# Reshaping a nanobody against a Francisella philomiragia 25-like lysozyme family protein

Target sequence: MAYDRETGKQINDYIANIKQQITEILQTPKTTRLKNRKYGCELYKLIDKPINEQLKREVVRIVYEAIVEQLSQVKVLQVLVEVEFGKLVIHIEFEVNNQIDNTDVAIGNIYG

Starting nanobody: EVQLVESGGGLVQAGGSLRLSCVASGITDGLKNMAWYRQPPGNERDWVATIRGDRTFYADSVKGRFTVSRDNAKNTLYLQMNSLEPEDTATYYCWDTDRRIWGQGTLVTVSS

In silico complex, binder last:
């Protein structure tokens, strides 16, 4: 079948929206939205914790749970955590609608 | 039409090395966001490695043993696999994330 540019654009636009939702979830502390107090993630609980492998494992758990709870259409394949100059850089490999992609989310101080 | 063709698979003893290639045809703007996946016999496809721009990412199970790279003069993605283990036995696929296309796969069998 011939390639369809409009179908490809629709798929890419959908995935871009998913990446934006992931970013917003990870950058929003839970309980900051009064009408949806479960929206966001618990990364704020890690502020003032020492940066080590235990912290990275906790970041991975928190990120995974937040995405699974709030984006049921997304299958998380991998979460990797790097620390650069006091910022968390979170790399996520994921699948949605049989489409595979990846995104990075930078978390400044834990509150953004 | 854009196509991805993998090669370099085969039978290798545990501890050995293989280099897989994925040649892209029908492109004019290079390879930027690419990945390797593998499907062990009877199992789902697993993420192996991603190269996006100048950044590389690896599944924990292959980190330190596998290296992903590309040569855009040849429109080719590579996977260098060292210290192979029987658990690395799988069909390996390349994935072009921007164009949303899979290659046909190349079989790697690692015997003990």

The site lay mainly on target strands, from Gln78 to Glu93 and from Gln99 to Asp104, flanked by helical residues such as Asn12 and Lys19. All structures and outcomes here came from computation, so real binding may differ.

Each mutant was compared with the parent sequence, the best design up to that point. Substituted residues always belong to the nanobody, and numbering is sequential along each chain, not by an antibody scheme.

## 1. Positions 57 and 58

Tryptophan went in place of both Phe57 and Tyr58 in CDR2. Phe57 had rested against target Leu80 and His91, while Tyr58 only grazed Leu80.

Predicted affinity rose, and this mutant became the parent sequence. Both tryptophans kept the same partners. A broader ring at 57 may have covered the strand surface better, though neither substitution was tested alone.

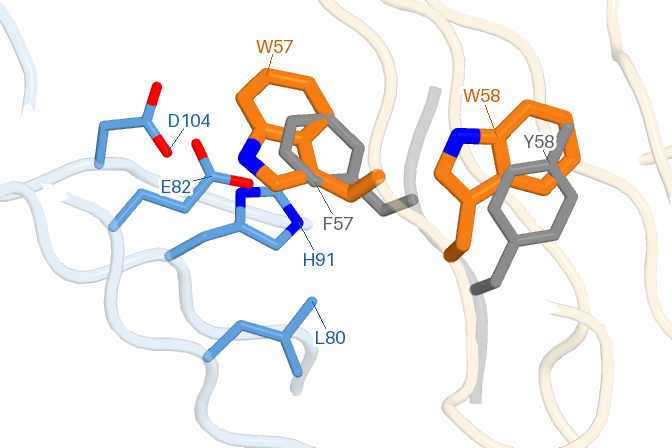
Tryptophan at 57 and 58 near target Leu80 and His91, with old side chains gray, new ones orange and target residues blue. Throughout, dashed lines are the polar contacts of just the one model drawn; a bond that most other predictions lack is treated as absent in the text.

## 2. Positions 57 and 97

Asparagine was put in place of both Trp57, which covered target Leu80 and His91, and CDR3's Thr97, which touched target Asp101.

Predicted binding was greatly reduced, and the nanobody could not be placed reliably. A small amide is a poor stand-in for an aromatic surface, but either change could have been responsible.

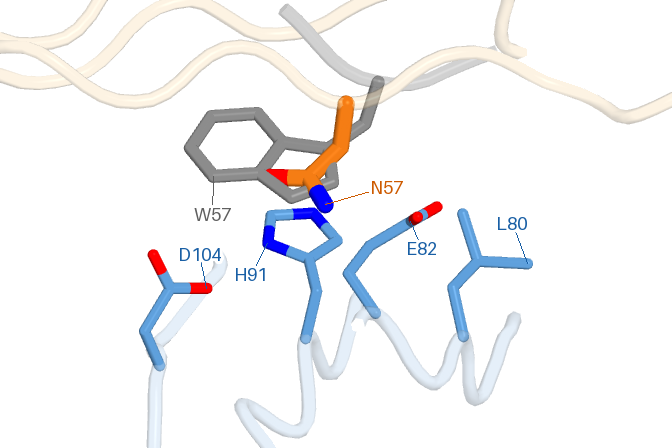
Asparagine in place of Trp57, near target Leu80 and His91.

## 3. Position 33

This mutant had arginine in place of Asn33, a CDR1 residue hydrogen-bonded to target Asn102.

It was a far poorer predicted binder, with no dependable docking. The long, charged side chain probably could not reproduce asparagine's short-range bond.

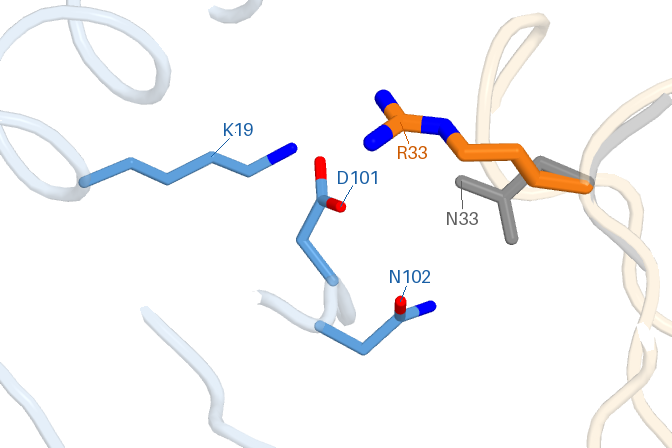
Arginine in place of Asn33, overlaid on the parent's pose near target Asp101 and Asn102.

## 4. Positions 52 and 57

Serine in place of Arg52 came with phenylalanine in place of Trp57. Arg52 had hydrogen-bonded to target Asn102 and formed a salt bridge with Asp104; Trp57 lay over target Leu80 and His91.

Predicted affinity fell sharply, leaving the binding mode uncertain. The starting design had docked with Phe57, so suspicion fell more on serine, which lacks arginine's reach and charge.

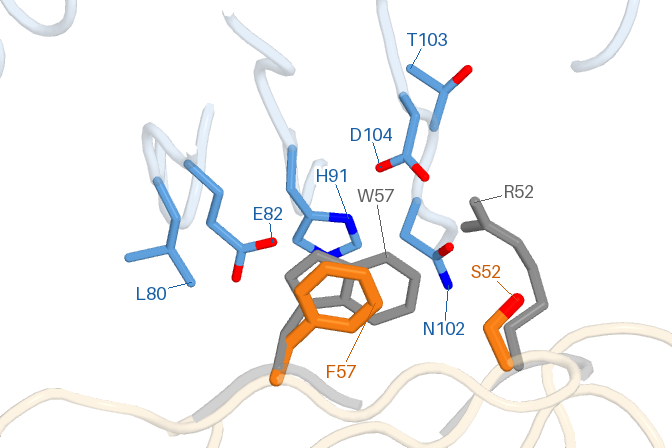
Ser52 and Phe57, overlaid on the parent's pose near target Leu80, His91, Asn102 and Asp104.

## 5. Positions 50 and 100

Here histidine stood in place of Thr50, and leucine in place of Arg100. Thr50 had hydrogen-bonded to target Glu93. Arg100 had touched target Gln99, hydrogen-bonded to Asn12 and the Ile100 backbone, and paired with Asp101.

Predicted binding dropped steeply, and no trustworthy complex emerged. Leucine's side chain can make none of those polar bonds, although histidine may also have contributed.

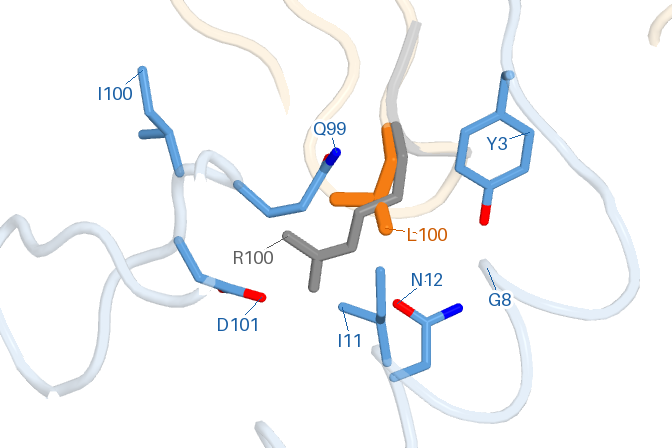
Leucine in place of Arg100, overlaid on the parent's pose near target Asn12, Ile100 and Asp101.

## 6. Position 33

Glutamine in place of Asn33 lengthened the side chain that bonded to target Asn102.

The result was a much poorer predicted binder of uncertain orientation. Since the amide was retained, exact reach seemed to matter as well as chemistry.

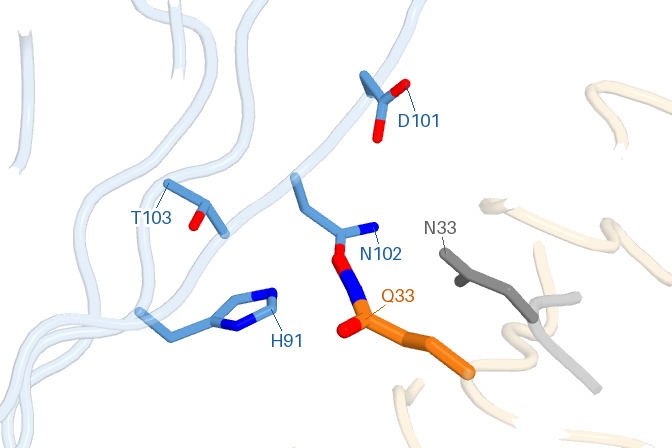
Glutamine in place of Asn33, near target His91 and Asn102.

## 7. Positions 57 and 97

Phenylalanine in place of Trp57 was paired with asparagine in place of Thr97. The old residues had met target Leu80 and His91, and target Asp101, respectively.

Predicted affinity fell a long way, with no credible placement. Keeping a ring at 57 was not enough, hinting that Asn97 was itself unfavorable.

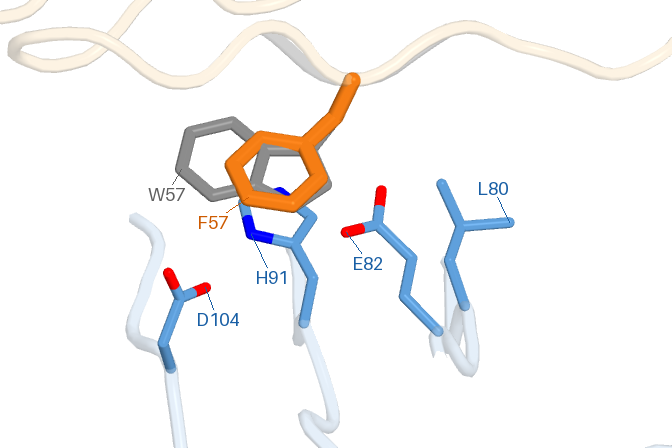
Phenylalanine in place of Trp57, near target Leu80 and His91.

## 8. Position 100

Tyrosine was tried in place of Arg100, which linked target Asn12, Gln99, Ile100 and Asp101.

Predicted binding was severely reduced, and the docking became unreliable. This lone substitution showed arginine's importance in the model: a neutral ring presumably could not replace its salt bridge and fan of hydrogen-bond donors.

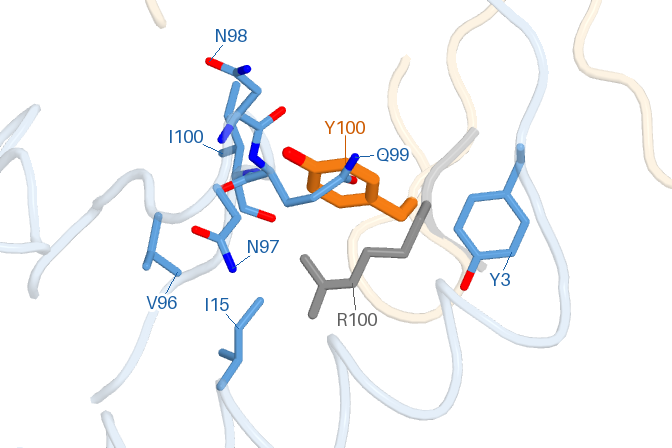
Tyrosine in place of Arg100, overlaid on the parent's pose near target Gln99 and Ile100.

## 9. Positions 33 and 97

Lysine in place of Asn33 and glycine in place of Thr97 altered the contacts with target Asn102 and Asp101, respectively.

This was a far weaker predicted binder, without a settled position. Lysine may have been too long, while glycine removed a side chain and could have loosened CDR3.

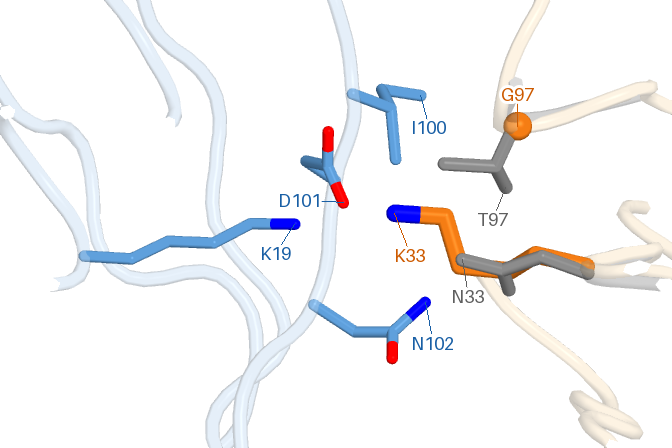
Lys33 and Gly97, overlaid on the parent's pose near target Asp101 and Asn102.

## 10. Positions 57 and 100

The mutant carried phenylalanine in place of Trp57, over target Leu80 and His91, and lysine in place of Arg100, the partner of target Asn12, Gln99, Ile100 and Asp101.

Predicted affinity plunged, and the complex was poorly defined. Lysine kept the charge but perhaps could not bridge several partners as arginine's guanidinium had; the smaller ring may have added to the loss.

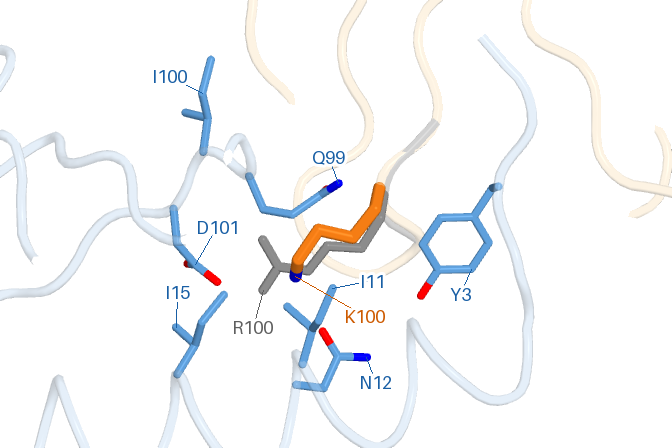
Lysine in place of Arg100, overlaid on the parent's pose near target Asn12 and Asp101.

## 11. Positions 50 and 55

Valine went in place of Thr50, which bonded to target Glu93, and serine in place of Arg55, which in the parent sequence formed salt bridges with target Glu82 and Glu84.

Predicted binding was much reduced, with no convincing arrangement. Losing both a hydroxyl and a positive charge plausibly left these acidic residues unpartnered.

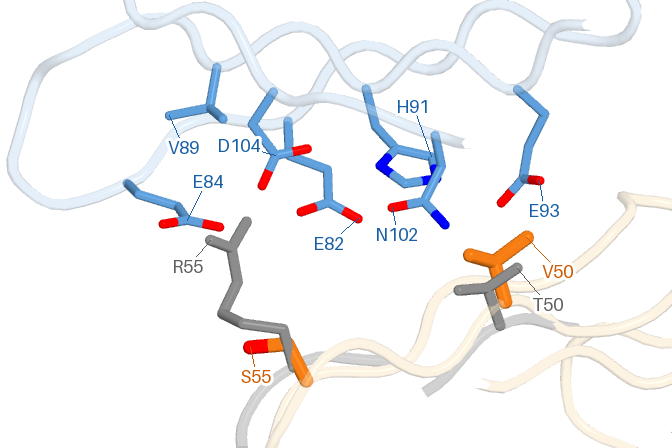
Val50 and Ser55, overlaid on the parent's pose near target Glu82, Glu84 and Glu93.

## 12. Positions 58 and 98

Leucine in place of Trp58 accompanied asparagine in place of Asp98. The old residues had only brushed target Leu80 and Asn12, respectively.

Predicted binding was essentially unchanged, and the parent sequence was kept. Leu58 still skimmed target Leu80, while Asn98 made no consistent contact. Both positions appeared peripheral, suggesting that the first mutant owed more to Trp57.

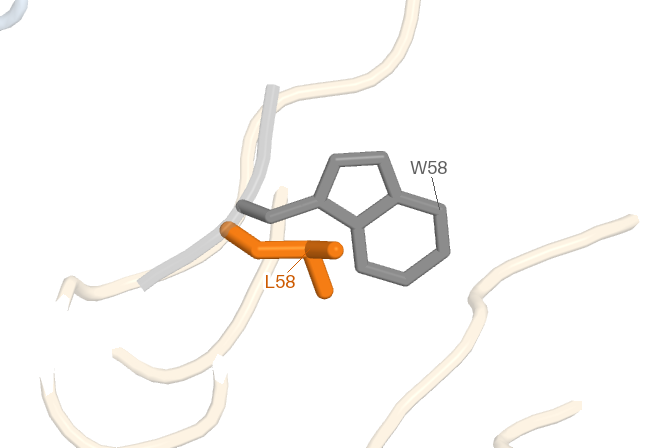
Leucine in place of Trp58, with no target residue near enough to be drawn.

## 13. Positions 33 and 55

Proline was introduced in place of Asn33, the partner of target Asn102, and phenylalanine in place of Arg55, the partner of target Glu82 and Glu84.

Predicted affinity fell heavily, and the pose could not be trusted. Neither new side chain donates hydrogen bonds, a likely handicap against such polar neighbors.

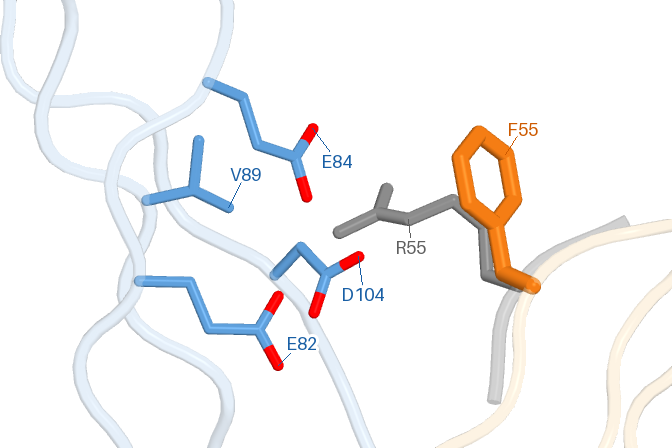
Phenylalanine in place of Arg55, overlaid on the parent's pose near target Glu82 and Glu84.

## 14. Positions 100 and 101

CDR3 received isoleucine in place of Arg100 and threonine in place of Ile101. Arg100 had engaged target Asn12 and Gln99 through Asp101, while Ile101 leaned on target Tyr3.

A much poorer predicted binder resulted, again without secure docking. Losing arginine's polar network could account for this, so threonine's effect stayed unknown.

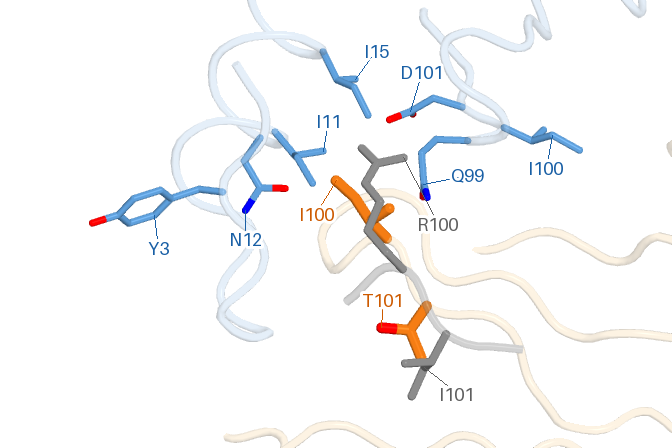
Ile100 and Thr101 near target Tyr3, Asn12 and Asp101.

## 15. Positions 33 and 97

Tyrosine stood in place of Asn33, which bonded to target Asn102, and serine in place of Thr97, which touched target Asp101.

Predicted binding was sharply reduced, and the nanobody shifted. Tyr33 now hydrogen-bonded to target Gln78, Ser97 to target Glu93, and Arg52 to target His91. However, nanobody Trp47 and Thr50 both lost their bonds to target Glu93. The new contacts apparently did not compensate for the original arrangement.

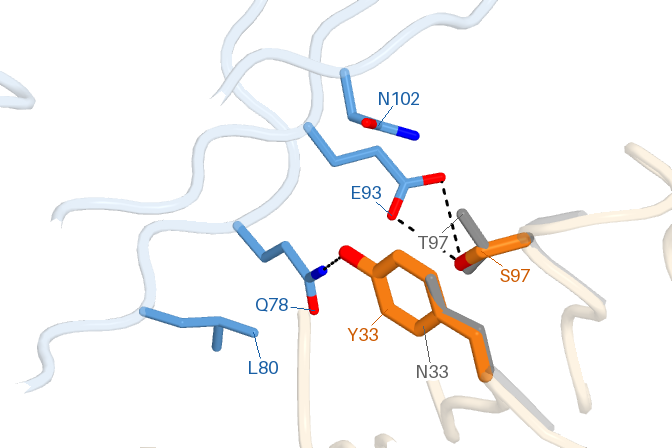
Tyr33 and Ser97 near target Gln78, Glu93 and Asn102, with the parent overlaid on the mutant's pose.

## 16. Positions 33 and 57

Serine in place of Asn33 was combined with phenylalanine in place of Trp57, changing the residues that met target Asn102 and target Leu80 and His91, respectively.

Predicted affinity dropped far below the parent's, and placement was doubtful. Serine may have been too short to reach its partner, though the ring change confounded that reading.

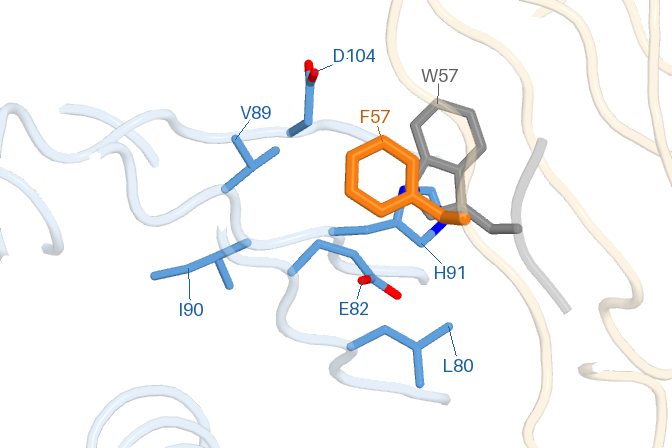
Phenylalanine in place of Trp57, near target Leu80, Val89 and His91.

## 17. Positions 50 and 101

This mutant had histidine in place of Thr50, which bonded to target Glu93, and valine in place of Ile101, which touched target Tyr3.

It was a far poorer predicted binder. His50 nevertheless lay against and hydrogen-bonded to target Glu93 and Asn102, while Val101 lost steady contact with the target. That loss or crowding by histidine might have mattered, but the contacts did not clearly explain so large a fall.

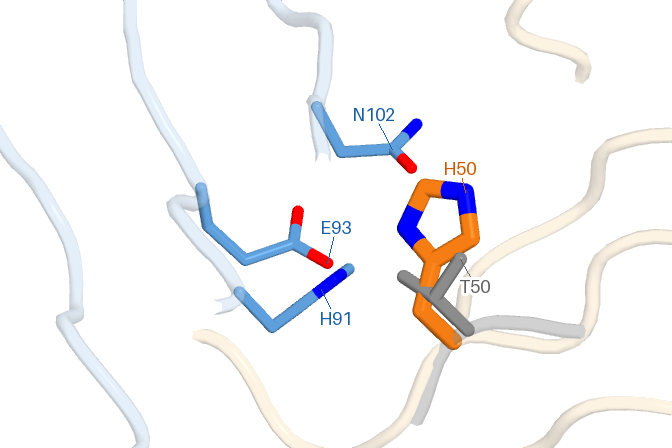
Histidine in place of Thr50, near target His91, Glu93 and Asn102.

## 18. Position 97

Tyrosine was put in place of Thr97, which had rested against target Asp101.

Predicted binding was improved, and the mutant became the parent sequence. Tyr97 spread across target Ile100, Asp101 and Asn102 and hydrogen-bonded to Glu93. Its ring probably filled space that smaller residues left open, with the hydroxyl reaching the neighboring strand. Elsewhere, Thr50 gained contact with target His91 and Arg52 with target Thr103. The gain came despite Arg55 losing its salt bridge to target Glu82 and Arg52 approaching the like-charged target Lys19.

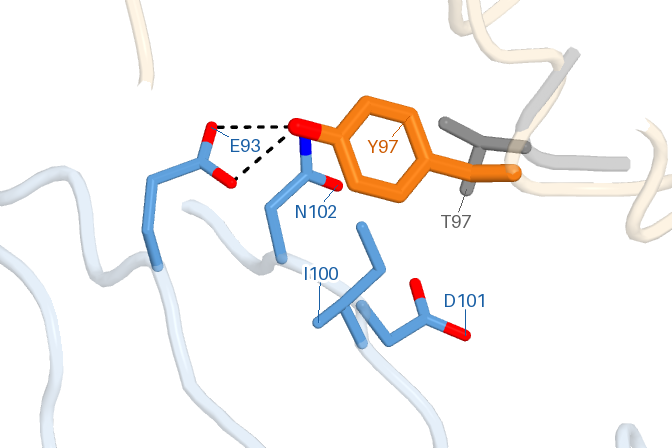
Tyrosine in place of Thr97, near target Glu93, Ile100, Asp101 and Asn102.

## The resulting design

The best design carried Trp57, Trp58 and Tyr97. It was a better predicted binder than the starting nanobody, with a confidently modelled interface.

Final sequence: EVQLVESGGGLVQAGGSLRLSCVASGITDGLKNMAWYRQPPGNERDWVATIRGDRTWWADSVKGRFTVSRDNAKNTLYLQMNSLEPEDTATYYCWDYDRRIWGQGTLVTVSS

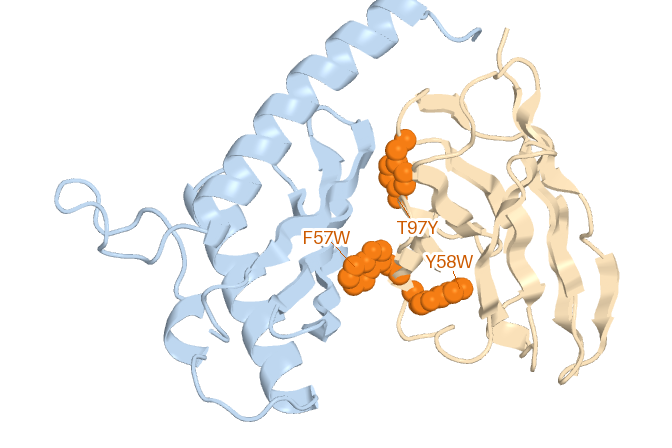
The final complex, with the target pale blue, the nanobody pale orange and the substituted side chains as orange spheres.

## What this target wants

The predictions favored large aromatics over the target's strands: tryptophan at 57 against target Leu80 and His91, and tyrosine at 97 between target Glu93 and Ile100 through Asn102. Framework residues added support, with Trp47 on target Gln78, Leu80 and Glu93, and Tyr37 and Trp102 on target Ile100.

They also favored precise polar partners, most clearly Asn33 for target Asn102 and Arg100 for target Asn12, the Ile100 backbone and Asp101. Evidence from paired substitutions supported keeping Arg52 for target Asp104, Arg55 for target Glu84, Thr50 for target Glu93 and Ile101 for target Tyr3. Positions 58 and 98 seemed more permissive.

The predictions argued against neutralizing those arginines, shrinking the aromatics, or assuming that a similar side chain would do: even glutamine in place of Asn33 greatly reduced predicted affinity.